# Editing a nanobody against a cyclophilin-like fold protein

The target is a cyclophilin-like fold protein from Bacillota.

Target sequence: MLPMTLNMQELNGNEKYHYFDSPLPTNPSRPSGIHTGDLMLYGNNCLVLFYEDFATSYSYTPIGRLDNPAGLERVLGAGDVRVTFSDGTGGT

Starting nanobody, numbered sequentially along the chain: EVQLVESGGGLVQAGGSLRLSCAASGSISSIFVMGWYRQAPGKQRVVVASIYMFGVTTYSNSVKGRFTISRDNAKNTVYLQMNSLKPEDTAVYYCWLKGLMGGEYWGQGTQVTVSS

Modelled complex:
């Protein structure tokens, strides 16, 4: 079953997202900044993978962070993408 | 199919401690998050603590500082260390698991009773 692949949709030119079908546990806080490779939960069911660095006023539940995130935007490409998760790393 | 088996519940005096265990078995794919919910008599089932696949934990405000969730990946087991227990913590505690692809699984529950 690993690696597992998740379809993720493009948003705002800085993130890919996936909605789960039921609520997940949350602990939202406003991050000091978004970094490429951050995995966060927006609301209670939206997993977000960020591929740009930027400031935000929104609150997220941190889920994790990709190791070596350099070049992530190029690897993910434009538009919707399939992301494969394995042993704490993501990809296309 | 995934099966979740809880253990460690029981009767304890206020101020005491208990450690709950939940072992996951069966056709386990990628586990996204595991955790504990509880349901007191006449109340809705509510989240207590969770641990995500990369190790990030969440706690409800009522247990923060007193309870600790942890995971042993080699055994597919999560633990809930409950310290400084209060009568308000009395409930049936349910182990819970959400898979990355959306599957959701619940244990049968274990009773925790905290006497004053």
């Amino acid at each position: 079953m690993l690696p597992m692949t998740l379809n993720m949709q493009e948003l705002n030119g800085n993130e890919k997202y996936h909605y789960f079908d039921s609520p997940l546990p949350t602990n939202p806080s406003r991050p000091s900044g978004i970094h490429t490779g951050d995995l966060m939960l927006y609301g209670n069911n939206c997993l977000v993978l960020f591929y740009e660095d930027f400031a935000t006023s929104y609150s997220y539940t941190p889920i994790g962070r990709l190791d070596n995130p350099a070049g992530l935007e190029r690897v993910l490409g434009a538009g919707d993408v399939r992301v494969t998760f394995s042993d704490g790393t993501g990809g296309t | 199919e995934v099966q979740l088996v809880e253990s460690g519940g029981g009767l304890v005096q206020a101020g005491g401690s208990l450690r709950l265990s939940c072992a996951a078995s069966g056709s386990i794919s990628s586990i996204f998050v595991m955790g504990w919910y509880r349901q007191a008599p006449g109340k809705q089932r509510v989240v207590v603590a969770s641990i995500y696949m990369f190790g990030v934990t969440t706690y409800s405000n009522s247990v923060k500082g007193r309870f600790t969730i942890s995971r042993d990946n080699a055994k597919n087991t999560v633990y809930l260390q409950m310290n400084s227990l209060k009568p308000e913590d009395t409930a049936v505690y349910y182990c819970w698991l959400k898979g990355l692809m959306g599957g959701e699984y619940w244990g049968q529950g274990t009773q925790v009773t905290v006497s004053s």

All structures and binding effects here are computed, and none has been tested experimentally.

## Aromatic residues in CDR1 and CDR2

What does Phe32Met do in the nanobody's CDR1? The candidate ranks lower than the starting design, our first template. Phe32 rests against target Phe20, Leu24, Leu47 and Ile63, while the methionine version cannot be placed reliably. A flexible chain may fill this hydrophobic patch less well than a flat ring.

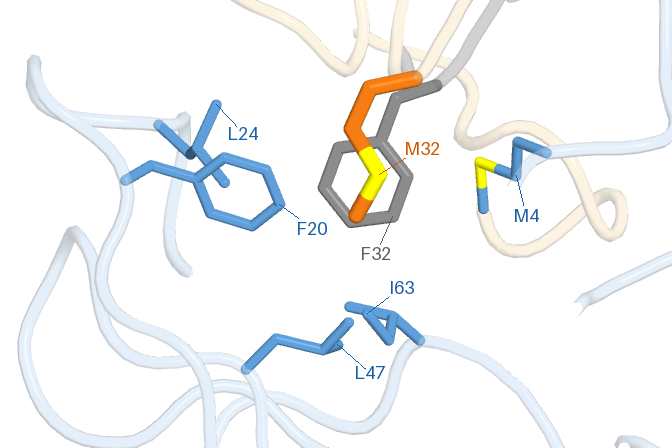
Phe32Met near target Phe20, Leu24, Leu47 and Ile63, with the old side chain gray, the new one orange and target residues blue. Throughout, dashed lines are the polar contacts of just the one model drawn; some don't hold up in repeat predictions, and the text doesn't count them.

How about Tyr52Ile in CDR2 with Leu100Gln in CDR3? Predicted binding is reduced. In the template, Tyr52 hydrogen-bonds to the backbone of target Pro25 and touches Ile63, and Leu100 meets target Phe85. The candidate's position is uncertain, and either removing a hydroxyl or making a greasy contact polar could be responsible.

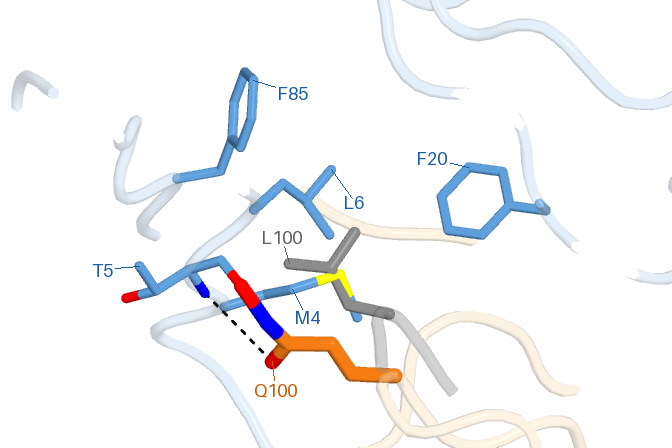
Leu100Gln with target Met4, Leu6, Phe20 and Phe85.

## Along CDR2

What happens with Met53Val and Thr58Ile? The pair ranks higher and becomes the template. Met53 had no consistent partner, but Val53 sits against target Met1, Leu2 and Met4. Ile58 keeps threonine's contact with target Asn27 and adds Thr26.

Elsewhere, binder Phe32 reaches target Met4, Tyr52 reaches target Leu41, and binder Val33 takes over from Val47 against target Pro25. Better nonpolar packing is a plausible cause, though neither edit can claim it alone.

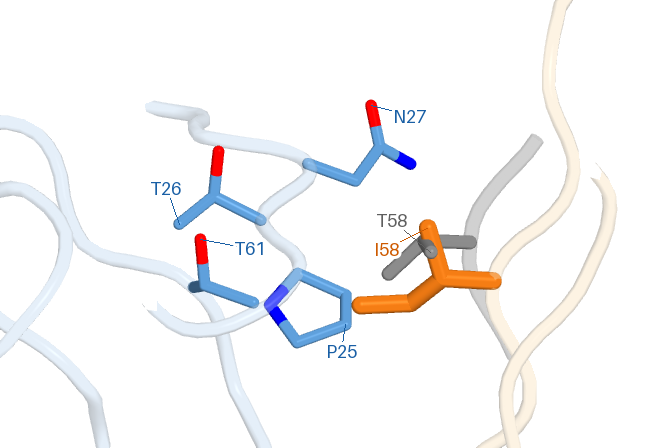
Thr58Ile beside target Pro25, Thr26, Asn27 and Thr61.

Where does Phe54Leu, with Gly102Thr in CDR3, leave the design? It ranks lower. Phe54 spans target Met4, Leu39, Ile63 and Phe85, whereas leucine meets only Gly64, suggesting it is too small for the site. Thr102 loses glycine's faint contact with target Asp21, and the new contacts of binder Phe32 and Tyr52 disappear.

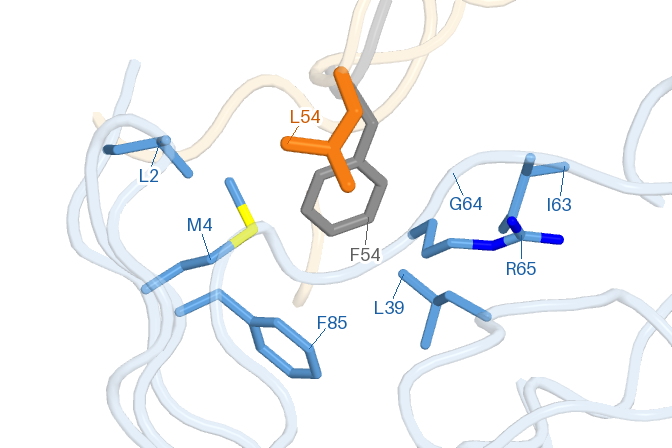
Phe54Leu among target Met4, Leu39, Ile63, Gly64 and Phe85.

And the larger rings of Tyr52Trp and Gly102Tyr? They are predicted to destabilize the complex. Trp52 lies against target Leu24, Pro25 and Ile63 but gives up the hydrogen bond and the Leu41 contact, which may be the cost. Tyr102 only grazes target Asp21, as glycine did. Binder Ile31 gains a backbone hydrogen bond to target Met1, while Ile58 loses target Thr26.

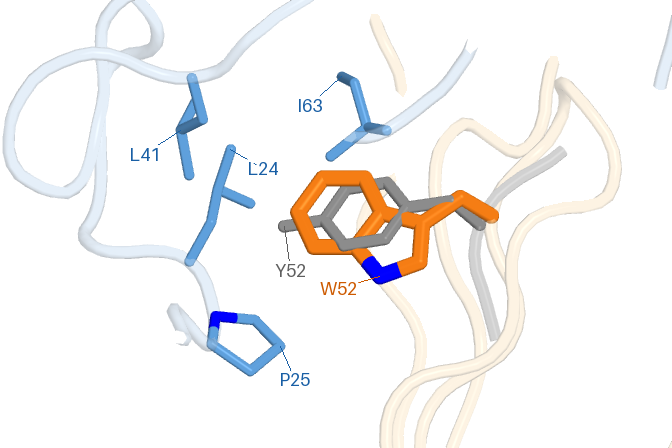
Tyr52Trp with target Leu24, Pro25, Leu41 and Ile63.

What follows from Tyr52Met and Phe54Thr? Predicted binding is sharply reduced, and no dependable arrangement emerges. Both rings that touched target Ile63 are gone, along with the group that bonded to Pro25, so CDR2 probably loses much of its grip.

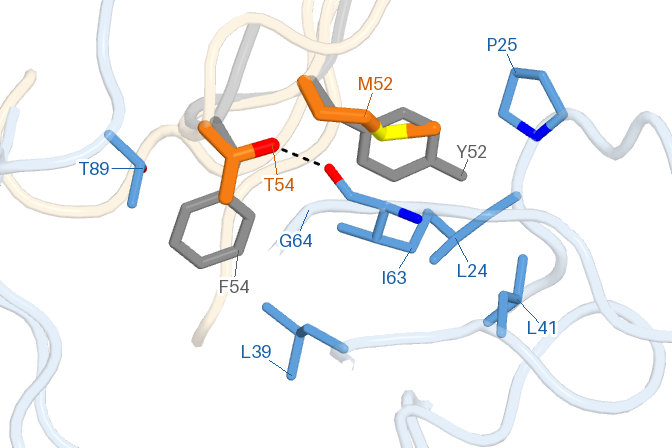
Phe54Thr and Tyr52Met near target Pro25, Leu39, Leu41 and Ile63.

How do Val53Met and Val56Trp compare with the template? They rank lower. Trp56 keeps valine's contact with target Ile63 and adds packing and a backbone hydrogen bond at Pro62. However, Met53 retains only target Met4, dropping Met1 and Leu2, and binder Phe54 loses target Met4. Those losses may outweigh the new bond.

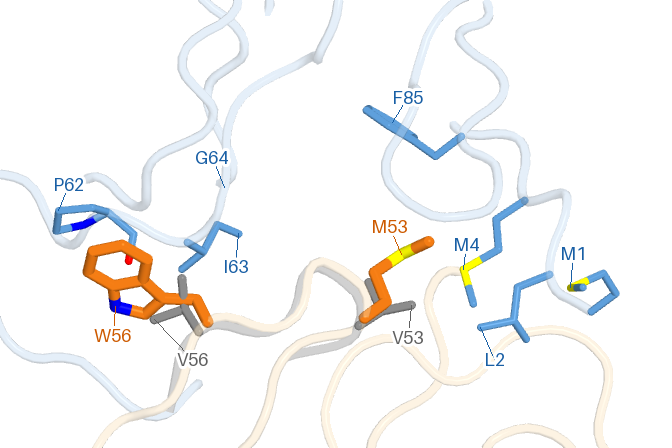
Val56Trp and Val53Met with target Met1, Leu2, Met4, Pro62 and Ile63.

What about Tyr52Arg with Ile58Tyr? This candidate ranks far lower, and the model cannot settle on how it docks. Arginine would bring a charge to where Tyr52 meets target Leu41 and Ile63. Tyrosine might also crowd Thr26 and Asn27, the target residues beside Ile58.

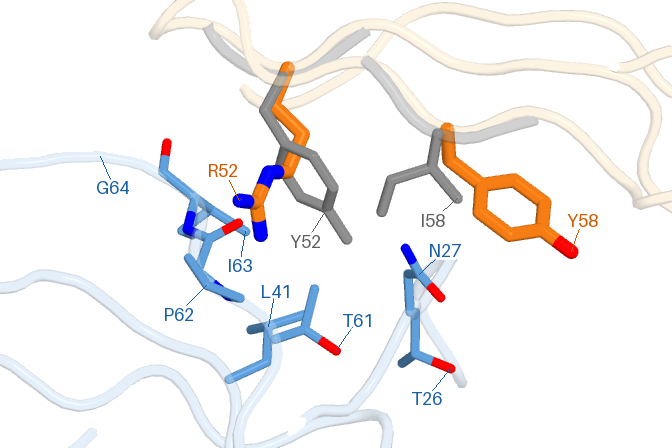
Tyr52Arg and Ile58Tyr, overlaid on the template's pose, near target Thr26, Asn27, Leu41 and Ile63.

What is the effect of Tyr52His and Phe54Gly? The pair is predicted to destabilize the complex strongly, and its placement is unreliable. Histidine may be too short to reproduce tyrosine's bond to target Pro25, and glycine offers no side chain to the patch around target Leu39 and Phe85.

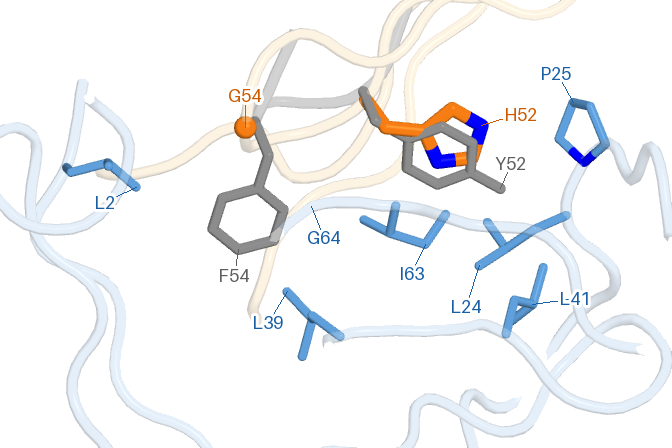
Phe54Gly and Tyr52His with target Pro25, Leu39, Leu41 and Ile63.

Does one extra carbon, Val53Ile, matter? Yes, predicted binding is reduced. Isoleucine still touches target Met1 and Leu2 but misses Met4, and binder Tyr52 loses target Leu41. The fit here seems to suit a compact side chain.

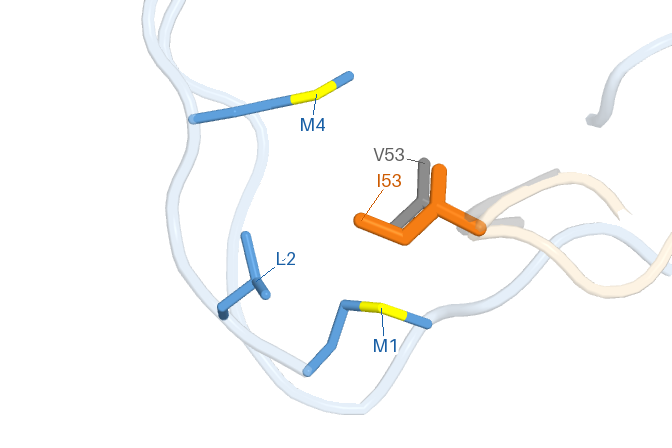
Val53Ile beside target Met1, Leu2 and Met4.

What does Tyr52Ile do alone? It ranks far lower, with no trustworthy docked structure. This isolates position 52: a hydrophobic side chain is not sufficient. Tyrosine probably works because its ring covers target Leu41 and Ile63 while its hydroxyl reaches the Pro25 backbone.

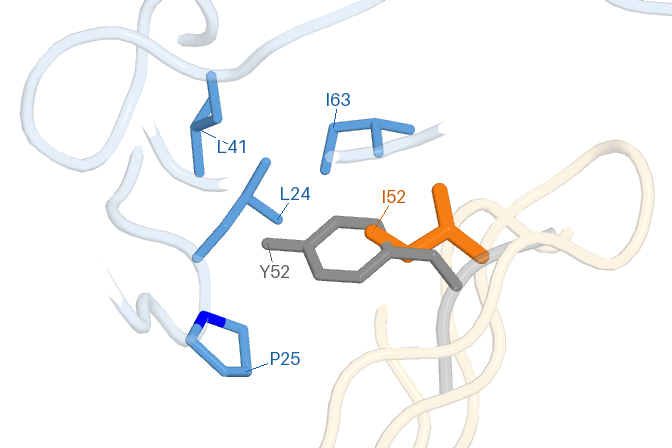
Tyr52Ile with target Leu24, Pro25, Leu41 and Ile63.

And Phe54Ser alone? The candidate ranks lower. Serine hydrogen-bonds to the backbone of target Ile63 but abandons the ring's packing on Met4, Leu39, Ile63 and Phe85. Binder Phe32, Tyr52 and Val53 also shed contacts, although Ser30 picks up target Met4. A polar bond apparently cannot replace so much hydrophobic burial.

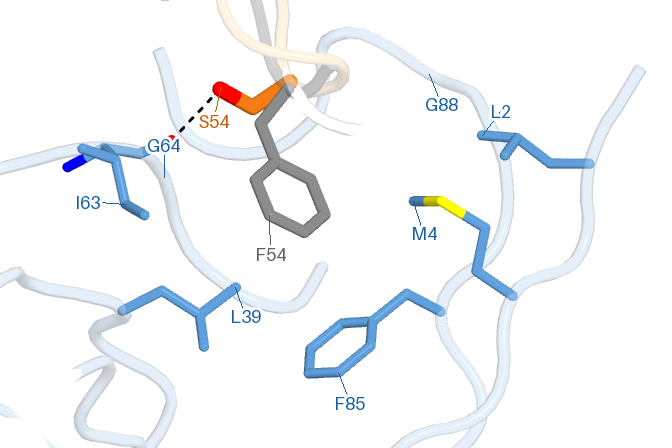
Phe54Ser among target Met4, Leu39, Ile63 and Phe85.

## CDR1 and CDR3

How does Phe32Gly fare with Lys98Arg in CDR3? Predicted binding is greatly reduced, and the docking is unresolved. Lys98 touches target Phe20 and Leu24, forms a salt bridge with Asp21 and hydrogen-bonds to Ser22. Arginine preserves its charge, so emptying the hydrophobic site of Phe32 is the likelier cause, though the two edits are not separated.

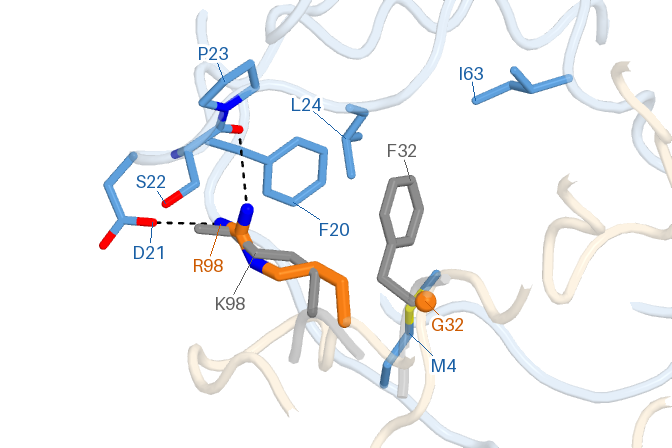
Lys98Arg and Phe32Gly near target Phe20, Asp21, Ser22, Leu24 and Ile63.

What does shortening CDR3 residue 100, Leu100Val, do? It is predicted to stabilize the complex, and the template takes this edit. Leucine by now touches target Met4, Thr5, Leu6 and Phe20. Valine keeps just Met4 and Leu6, and binder Val33 loses target Pro25. The contacts do not explain the gain.

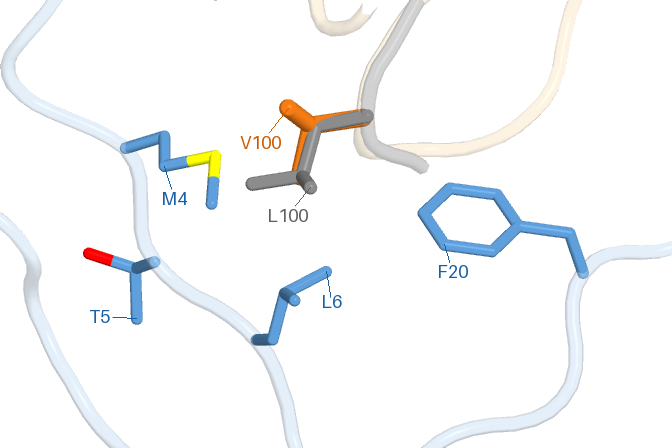
Leu100Val with target Met4, Thr5, Leu6 and Phe20.

What if CDR1's ring moves, through Ser30Phe and Phe32Leu? The result ranks far lower. Phe30 spreads across target Met1, Leu2, Pro3 and Met4 but forfeits serine's hydrogen bond to the Pro3 backbone. Leu32 holds target Phe20 and Leu24 while losing Met4, Leu47 and Ile63, and binder Val33 regains target Pro25. Covering the target's N-terminus seems a poor exchange for filling the site at 32.

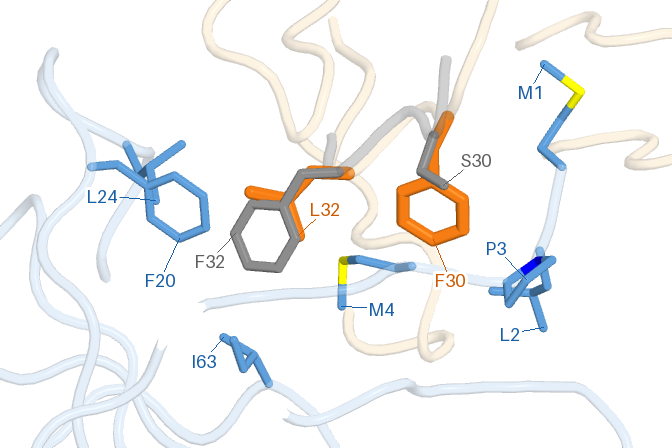
Phe32Leu and Ser30Phe with target Met1, Pro3, Met4, Phe20 and Leu24.

## Around target Pro25 and Ile63

What comes of Ser50Ile and Tyr52Met in CDR2? Predicted binding is much reduced, and the model finds no convincing fit. Both original residues meet target Pro25. Isoleucine may crowd that proline, and methionine cannot supply tyrosine's hydrogen bond.

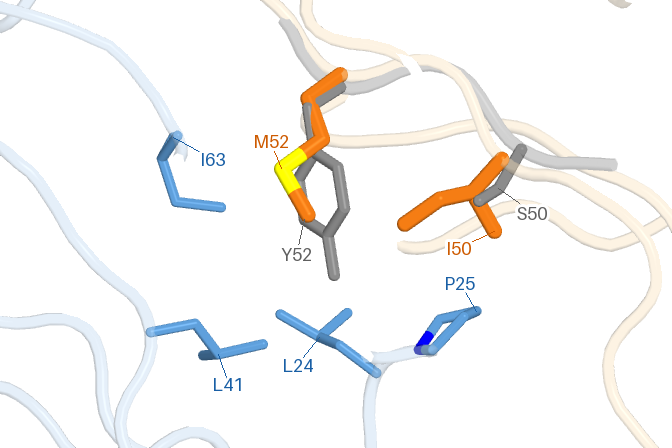
Tyr52Met and Ser50Ile near target Leu24, Pro25, Leu41 and Ile63.

How about Phe32Tyr with Tyr52Lys? These edits are predicted to destabilize the complex severely, leaving its geometry in doubt. They would put a hydroxyl and a charge into the nonpolar surface around target Leu41, Leu47 and Ile63. Since other replacements of Tyr52 also rank lower, this says little about Tyr32 itself.

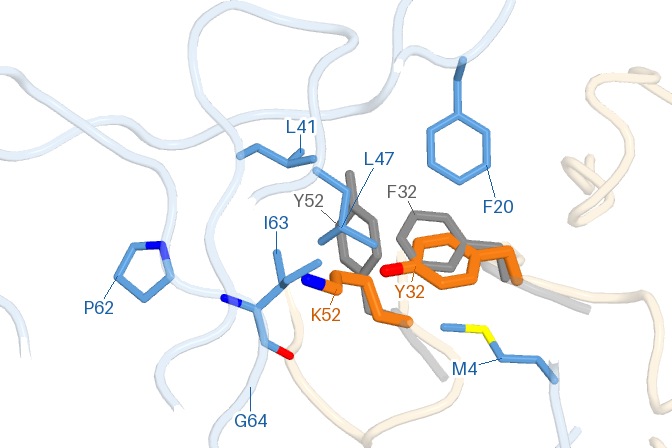
Phe32Tyr and Tyr52Lys, superimposed on the template's pose, near target Phe20, Leu41, Leu47 and Ile63.

What do Met34Arg in CDR1 and Val56Thr in CDR2 bring? Predicted binding is improved, and both edits join the template. Val56 touched target Pro62 and Ile63. Threonine, similar in shape, lets go of Pro62 but stays on Ile63 and hydrogen-bonds to its backbone. Binder Val33 also returns to target Pro25. Neither Met34 nor Arg34 makes a lasting contact, so the new bond is the most visible explanation, though an indirect effect of arginine is possible.

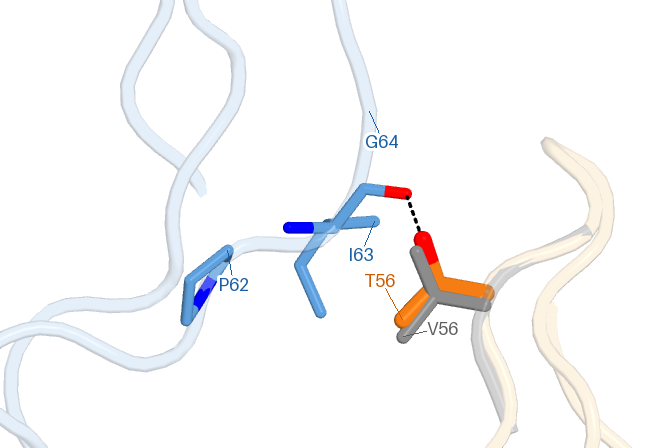
Val56Thr beside target Pro62, Ile63 and Gly64.

## CDR3 and the target's Phe20 to Leu24 stretch

What happens with Ile28Val in CDR1 and Lys98Phe in CDR3? The candidate ranks higher and becomes the template. Position 28 has no stable target contact either way. Phe98 gives up lysine's salt bridge to target Asp21 and hydrogen bond to Ser22, lying instead against Phe20, Ser22 and Leu24.

Binder Val100 gains target Phe20, while Tyr52 loses target Leu41, Val53 loses target Met4, and Glu104 loses its hydrogen bond to target Ser22. Aromatic packing may be worth more here than polar bonds that compete with water, although Lys98Phe is not tested alone.

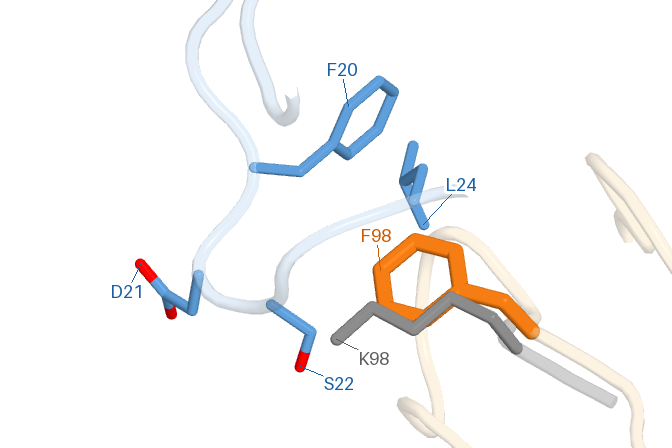
Lys98Phe with target Phe20, Asp21, Ser22 and Leu24.

## The whole interface

The best design overall carries Ile28Val, Met34Arg, Met53Val, Val56Thr, Thr58Ile, Lys98Phe and Leu100Val. It ranks far higher than the start, and its interface is modeled with confidence.

Final sequence: EVQLVESGGGLVQAGGSLRLSCAASGSVSSIFVRGWYRQAPGKQRVVVASIYVFGTTIYSNSVKGRFTISRDNAKNTVYLQMNSLKPEDTAVYYCWLFGVMGGEYWGQGTQVTVSS

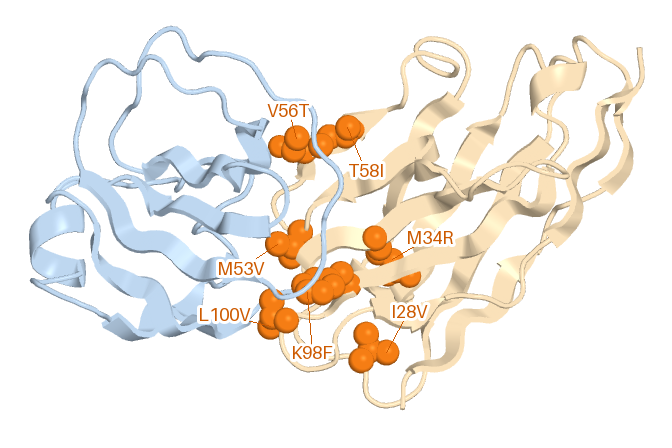
The final complex, with the target pale blue, the binder pale orange and side chains that differ from the start as orange spheres.

The predictions favor a binder built around aromatic residues. Phe32 covers target Met4, Phe20, Leu24, Leu47 and Ile63, and Phe54 covers the neighboring patch out to Leu39 and Phe85. Tyr52 pairs ring packing with a hydrogen bond to the target's Pro25 backbone, while binder Val33, Val47, Ser50 and Trp96 surround that proline.

Around this core, the models prefer compact valines at binder positions 53 and 100, facing the target's N-terminal residues. Ile58 against target Thr26 and Asn27, Thr56 bonded to the target's Ile63 backbone, and Phe98 against target Phe20 and Leu24 are also favored, though each arrives with a second edit.

The predictions argue against replacing Phe32, Tyr52 or Phe54, enlarging Val53, or trading hydrophobic packing for a lone hydrogen bond. They favor adding such a bond where the side chain keeps its shape and stays against the target.